# Side-chain changes in an antibody Fv modelled against a Flavobacterium DUF4469 protein

Target, a DUF4469 domain-containing protein from Flavobacterium (possibly a single domain of it): MKKFETKIINVTLPAANSTVDSTSIKLPDGKVIGIAQVNTGNTSGEIINLSILNNGNEVLSPSDLSFSKQQPGGGFLNSLRPVDFEGGYEYNIRLSAYTPSRANNITVQVLFAVVTNQDSSKC

Starting Fv, with heavy (HC) and light (LC) chains each numbered sequentially: VH: EVQLQQFGAELVKPGASVKISCKASGYNFTRSIMDWVKQSHGKSLEWIGDILVSIDETVYNQKFKGKATLTVDKSSSTAYMELRSLTSEDTAIYYCARRVNNRLGHWGQGTSVTVSS VL: DIVMTQSPSSLSVSAGEKVTMSCKSSQSLYNSDSNKNQLAWYQQKPGQPPKLLISGASTRESGVPDRFTGSGSGTDFTLTISSVQAEDLAVYYCQNTLTIYLTFGAGTKLELK

Co-folded model of the target and the binder:
Amino acid sequence: MKKFETKIINVTLPAANSTVDSTSIKLPDGKVIGIAQVNTGNTSGEIINLSILNNGNEVLSPSDLSFSKQQPGGGFLNSLRPVDFEGGYEYNIRLSAYTPSRANNITVQVLFAVVTNQDSSKC
Amino acid sequence: EVQLQQFGAELVKPGASVKISCKASGYNFTRSIMDWVKQSHGKSLEWIGDILVSIDETVYNQKFKGKATLTVDKSSSTAYMELRSLTSEDTAIYYCARRVNNRLGHWGQGTSVTVSS
Amino acid sequence: DIVMTQSPSSLSVSAGEKVTMSCKSSQSLYNSDSNKNQLAWYQQKPGQPPKLLISGASTRESGVPDRFTGSGSGTDFTLTISSVQAEDLAVYYCQNTLTIYLTFGAGTKLELK
Repeated sequence: MKKFETKIINVTLPAANSTVDSTSIKLPDGKVIGIAQVNTGNTSGEIINLSILNNGNEVLSPSDLSFSKQQPGGGFLNSLRPVDFEGGYEYNIRLSAYTPSRANNITVQVLFAVVTNQDSSKC
Repeated sequence: EVQLQQFGAELVKPGASVKISCKASGYNFTRSIMDWVKQSHGKSLEWIGDILVSIDETVYNQKFKGKATLTVDKSSSTAYMELRSLTSEDTAIYYCARRVNNRLGHWGQGTSVTVSS
Repeated sequence: DIVMTQSPSSLSVSAGEKVTMSCKSSQSLYNSDSNKNQLAWYQQKPGQPPKLLISGASTRESGVPDRFTGSGSGTDFTLTISSVQAEDLAVYYCQNTLTIYLTFGAGTKLELK
């Protein structure tokens, strides 16, 4: 029987900055199967690249926040952006904009969906 | 093994430019971040900036905007820093370093830049 | 910018002695999302590049001897060498790892008598 767990990282890109890194956070052991984000402050609709890094290496190439936006109309798991990388390591997020500044801070909440390892030997 | 290869010395005239290199091996350079750090003789370390190699996105310390330009050549796994309009205050050792979670886990041996009239 | 202040600027001790050195930040380096203090220590021996010694304020990097201990939280951090060896002659730098904009302390120079 698989256990399902979520982990959340919050990242704020200051209005005066083109780029920010989150602090590192350890993800639960298991396989990361999906990510999603919600955000505030991107009123211009500018491309803001989201990167996810493990130990200084991207596990996902930079792409706009909208590629990780959860869409209505499906079950929770089917609505996540599908990914396939290992949990149990430390990860951080980099947000990068094309422009050096904006009118507002952009705050992004990124959710990681992890199927954790569980003892299935009893079956 | 992660290695960052820099060459040891550049002697340049005031007002000129210099471009120094840092050749990376032993890890995925194109999916990484490279930092540059200045160390003047007998002084502390100053962060110059970084480059997110995959998309050539640079972040600079404000002090070095207009002075330093960071670039990469992905095909050769080489990072470059160009320093322009050199003065005696630019005389220093310049390190490249691989960024891991806002710390610098691997460093090149440094390139000594000497600016003399 | 986060200002990092180290003290003392230099220490002169005999081999086998215990030393401590201080690093203070202008704002807290604690991040509640990660439950970590975001600070690194570097060792720079003469004629060499800096070497990462401690991350997360207290986690020794691979190959770093047990005599090196990082501690502290918030704005106040220490590096302790429990029994100084001859090869520990170096300048020690702290660095904020909280933000992408890296800042270093001025360093503490360790000399052996």

All structures and effects described here are computed by structure prediction, not measured, and real binding may differ.

## Round 1. HC S54V and LC D33H

Combining HC S54V with LC D33H is predicted to destabilize the complex severely. In the parent, the starting design, HC S54 in CDR-H2 hydrogen-bonds to target E58, while LC D33 in CDR-L1 only grazes target N10 and I25. The variant has no reliable placement on the target, so its contacts are unknown. Valine lacks the hydroxyl that serine offers to a carboxylate, which could explain the loss, although histidine may also contribute. The parent is kept.

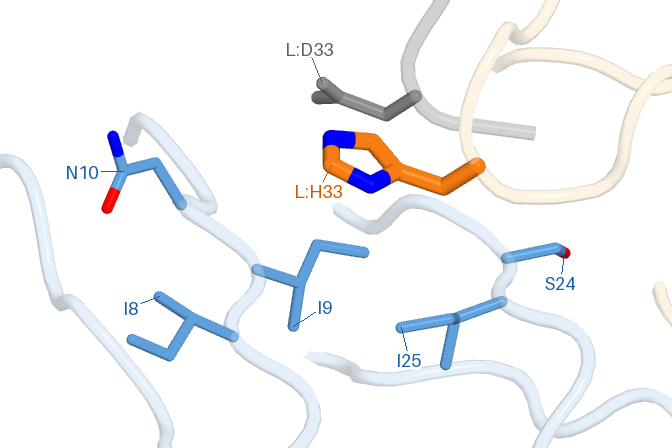
LC D33H is shown near target I9, N10, S24 and I25, with the old side chain in gray, the new one in orange and target residues in blue. Throughout, dashed lines are the polar contacts of just the one model drawn; some don't hold up in repeat predictions, and the text doesn't count them.

## Round 2. HC N101K

With HC N101K alone, predicted affinity falls sharply. The parent's asparagine, in CDR-H3, forms a hydrogen bond with target S24, whereas the lysine variant yields no dependable binding mode. A long, charged side chain probably suits this site less well than a short, neutral amide. The change is discarded.

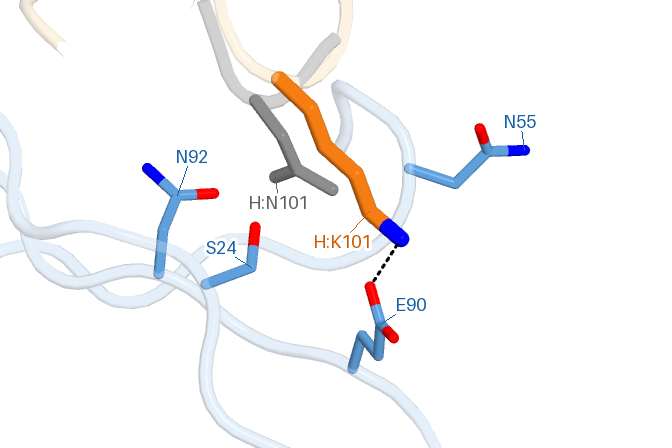
HC N101K is shown with target S24, N55, E90 and N92.

## Round 3. HC S32K and LC L98V

When HC S32K is paired with LC L98V, predicted binding is much weaker. Both original residues make only glancing contact: HC S32 in CDR-H1 with target G56 and N57, and LC L98 in CDR-L3 with target T23. The variant's position on the target is uncertain, and such light contacts do not explain so large an effect. Lysine may need more room than serine leaves, but the changes are not separated here. Neither is retained.

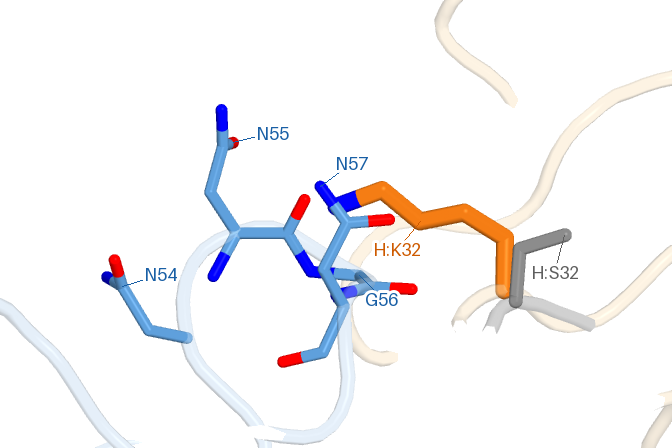
HC S32K is overlaid on the parent's pose beside target N55, G56 and N57.

## Round 4. HC S54K and LC Q38L

The pair HC S54K and LC Q38L is predicted to impair binding greatly. Lysine replaces the serine that hydrogen-bonds to target E58, and leucine replaces a CDR-L1 glutamine resting against target T23. Lysine could in principle form a salt bridge with E58, but no credible complex emerges. Together with round 1, this suggests a preference for a short hydroxyl side chain at HC 54, although both substitutions come with a second change. The parent stands.

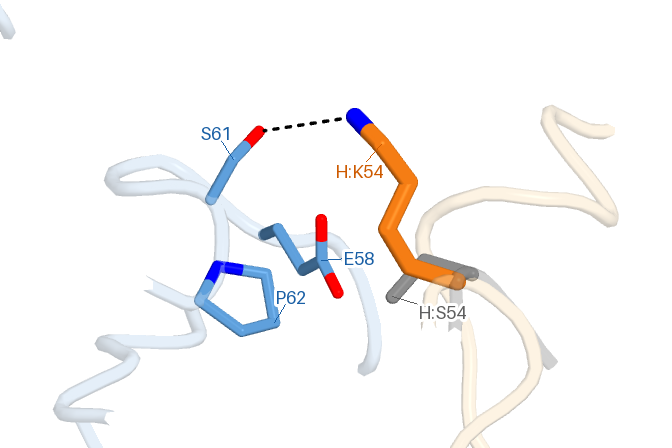
HC S54K is shown with target E58, S61 and P62.

## Round 5. HC R31Y and LC D33T

For HC R31Y with LC D33T, predicted binding is strongly reduced. HC R31 in CDR-H1 lies along target E58, shares a backbone hydrogen bond with it and also hydrogen-bonds to target S61. LC D33 is only lightly engaged. The variant cannot be placed with confidence. Exchanging a flexible cation for a rigid aromatic ring beside an acidic residue is a plausible cause, though an effect of the threonine cannot be excluded. Both changes are dropped.

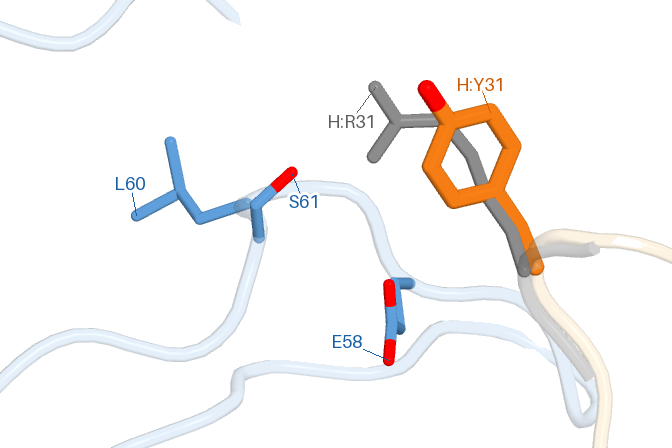
HC R31Y is superimposed on the parent's pose near target E58, L60 and S61.

## Round 6. HC N101W and LC L98A

Introducing HC N101W and LC L98A is predicted to destabilize the complex substantially. Tryptophan replaces the amide that bonds to target S24, and alanine shortens the leucine that skims target T23. No well-defined arrangement results. Since lysine at HC 101 is damaging by itself, limited tolerance for larger residues there would account for both rounds. The share due to LC L98A is unknown, and the parent remains in place.

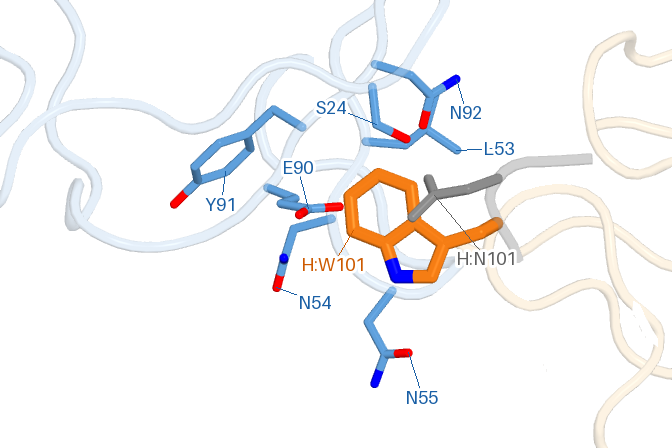
HC N101W is shown among target S24, L53, N55, E90 and N92.

## Round 7. HC S32H

HC S32H gives far weaker predicted binding. The parent's serine just reaches target G56 and N57, and with histidine the binding mode becomes uncertain. This single change shows that a residue with little target contact can still be sensitive. As with lysine in round 3, the extra bulk may crowd the target loop or disturb CDR-H1 itself. Serine stays.

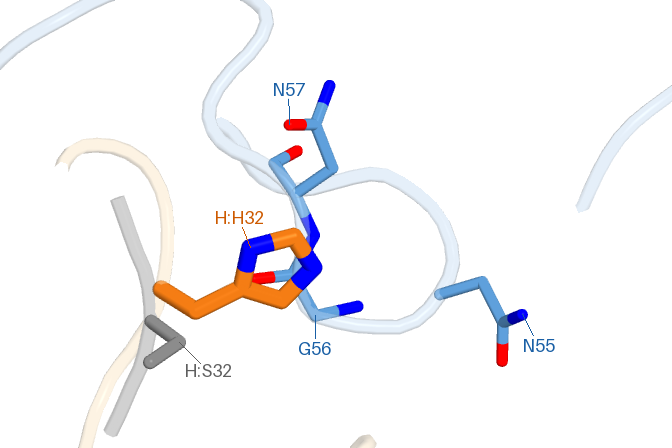
HC S32H is shown beside target N55, G56 and N57.

## Round 8. HC V100I

HC V100I is predicted to improve binding. This CDR-H3 residue sits against target N55 both before and after the change. Isoleucine keeps valine's branched, nonpolar character and adds a carbon, which may fill the space beside the target loop more closely. Elsewhere, HC E57 in CDR-H2 comes into contact with target S96, so a small adjustment of the whole interface may contribute. This variant becomes the parent.

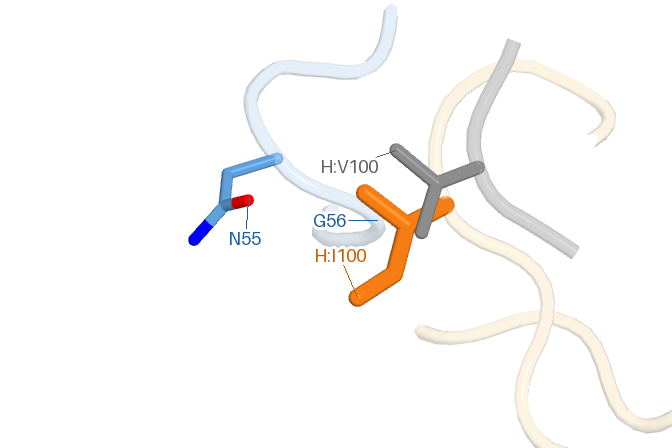
HC V100I is shown with target N55 and G56.

## Round 9. HC I100L and LC I100L

With HC I100L and LC I100L together, predicted binding is essentially unchanged. The HC leucine still rests on target N55. In CDR-L3, the LC leucine extends the isoleucine's contact with target V20 to T19 and D21. HC R98 loses its hydrogen bond to the backbone of target N55, while HC N101 gains one and HC R103 also bonds to N55. Both sites appear to accept either isomer, unless their effects cancel, and the added contacts bring no evident benefit. The round 8 parent is kept.

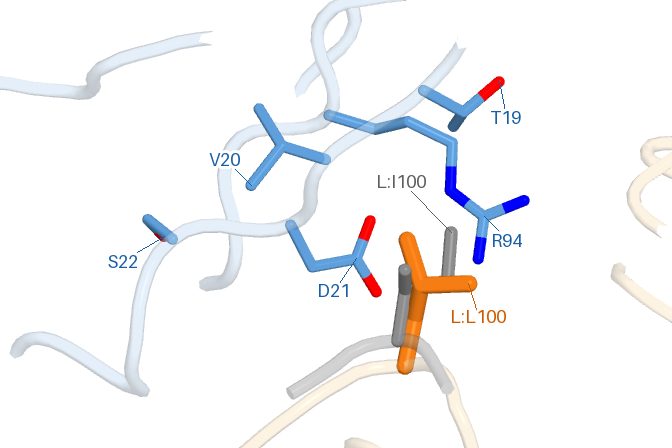
LC I100L is shown with target T19, V20, D21 and S22.

## Round 10. HC D50L and HC R98N

After HC D50L and HC R98N, predicted affinity falls steeply. In the parent, HC D50 in CDR-H2 forms a salt bridge with target R94, and HC R98 in CDR-H3 hydrogen-bonds to target N57 and the backbone of N55. The variant adopts no trustworthy pose. Leucine cannot balance the charge of R94, and asparagine is probably too short to reproduce arginine's bonds. Either loss could be responsible, and neither change is carried forward.

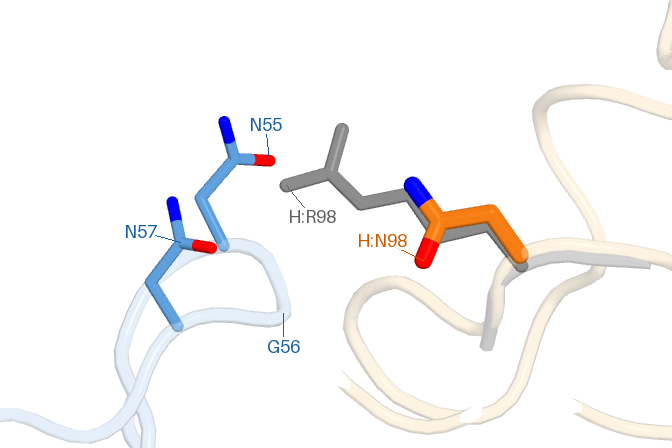
HC R98N is laid onto the parent's pose next to target N55, G56 and N57.

## Round 11. LC N31Y and LC T99V

LC N31Y combined with LC T99V is predicted to impair binding severely. LC N31 in CDR-L1 hydrogen-bonds to the backbone of target S24, whereas LC T99 in CDR-L3 has no consistent contact with the target. The variant's placement is unresolved. Tyrosine is unlikely to reproduce a short amide's bond to a strand backbone, but valine could also act indirectly on the shape of CDR-L3. The parent is retained.

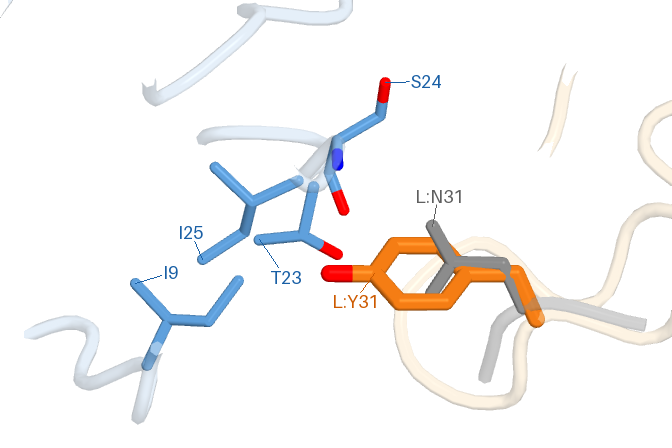
LC N31Y is overlaid on the parent's pose near target I9, T23, S24 and I25.

## Round 12. HC E57T and LC D33N

With HC E57T and LC D33N, predicted affinity rises. At HC 57, threonine gives up glutamate's hydrogen bond to target S96 but still touches that residue, and now also meets Y98. At LC 33, asparagine keeps the contacts that aspartate makes in this parent with target I9 and I25, though a backbone hydrogen bond with K26 disappears.

Each change removes a negative charge, which may lower the cost of burial against uncharged surface. Asparagine also preserves aspartate's shape, unlike the histidine and threonine of earlier rounds. Neither change can be credited alone, and both enter the new parent.

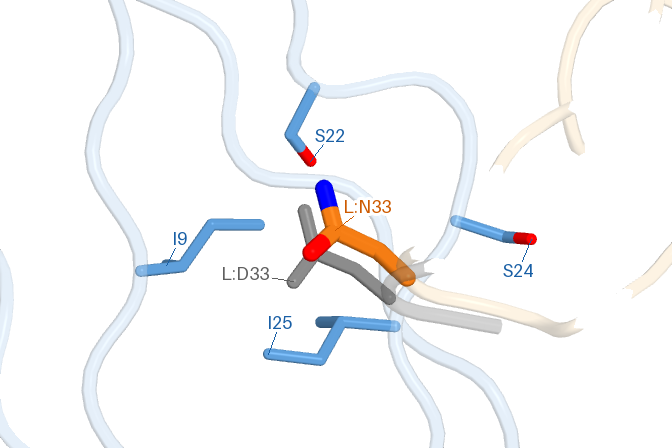
LC D33N is shown with target I9, S22, S24 and I25.

## Round 13. HC I55A and HC T57E

HC I55A together with the reversion HC T57E leaves predicted binding about the same. Alanine at HC 55 keeps isoleucine's contact with target P62 but no longer reaches N49. The restored glutamate leaves target S96 and Y98, hydrogen-bonds to N49 and lies against P62. HC L52 also gains contact with P62, while HC R31 loses a salt bridge to target E58. Glutamate may be compensating for the smaller residue at HC 55, so charge at HC 57 is not necessarily a liability. The round 12 parent stays.

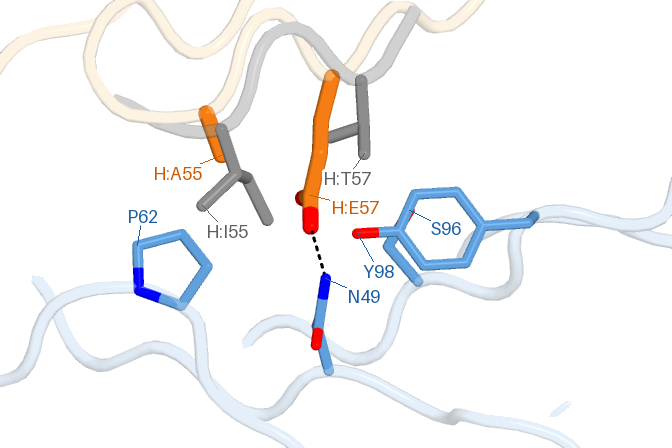
HC T57E and HC I55A are shown with target N49, P62, S96 and Y98.

## Round 14. HC R31K and LC I100P

The combination of HC R31K and LC I100P is predicted to stabilize the complex. Lysine preserves arginine's packing and backbone hydrogen bond with target E58, as well as the bond to S61, but lacks the salt bridge to E58. Proline shifts the contacts of LC 100 from target T19, V20 and D21 to V20, D21 and S22.

Elsewhere, HC L52 meets target P62, HC V59 moves from T19 to V20, HC N102 forms a hydrogen bond with S22, and HC N101 loses contact with N92. Proline may stiffen CDR-L3 in a shape suited to this strand, but its effect is not isolated from that of lysine. Both changes are kept.

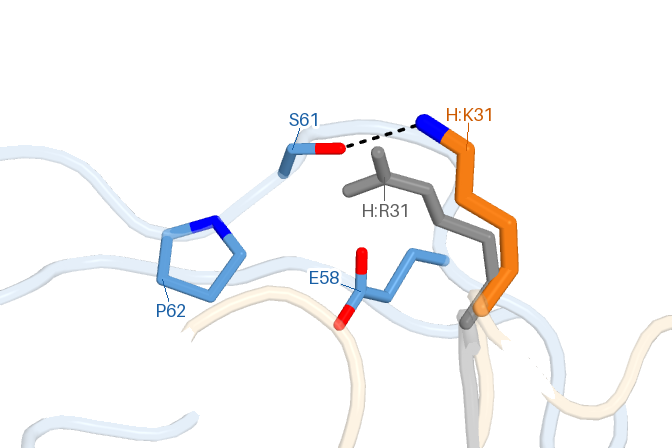
HC R31K is shown with target E58, S61 and P62.

## Final design and target preferences

The round 14 design is the best overall, carrying HC R31K, E57T and V100I with LC D33N and I100P. Its interface is modelled with confidence, and its predicted binding is much stronger than that of the starting Fv.

Final sequence: VH: EVQLQQFGAELVKPGASVKISCKASGYNFTKSIMDWVKQSHGKSLEWIGDILVSIDTTVYNQKFKGKATLTVDKSSSTAYMELRSLTSEDTAIYYCARRINNRLGHWGQGTSVTVSS VL: DIVMTQSPSSLSVSAGEKVTMSCKSSQSLYNSNSNKNQLAWYQQKPGQPPKLLISGASTRESGVPDRFTGSGSGTDFTLTISSVQAEDLAVYYCQNTLTPYLTFGAGTKLELK

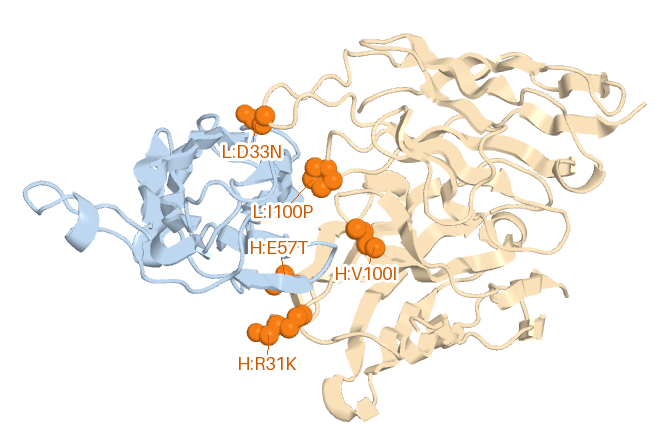
The whole final complex is shown with the target in pale blue, the binder in pale orange and side chains that differ from the start as orange spheres.

Along target N55 to P62, the predictions favor a flexible basic residue at HC 31, small serines at HC 32 and 54, arginine at HC 98 and isoleucine, or perhaps leucine, at HC 100. HC L52 and I55 cover target P62, and HC T57 rests against Y98. Target R94 is met by nonpolar HC I33 and acidic HC D50, whose charge may matter given that HC R99 is also close.

Along target T19 to S24, they favor proline at LC 100, supported by HC V59 and LC Y101, with short amides at LC 31, LC 33 and HC 102 supplying hydrogen bonds. LC K36 pairs with target E90.

The clearest changes to avoid are larger side chains at HC 32 and HC 101. Evidence from paired changes also argues against aromatics at HC 31 and LC 31, and against replacing HC D50, S54 or R98. Overall, the predictions favor modest adjustments of shape and charge that preserve these polar anchors.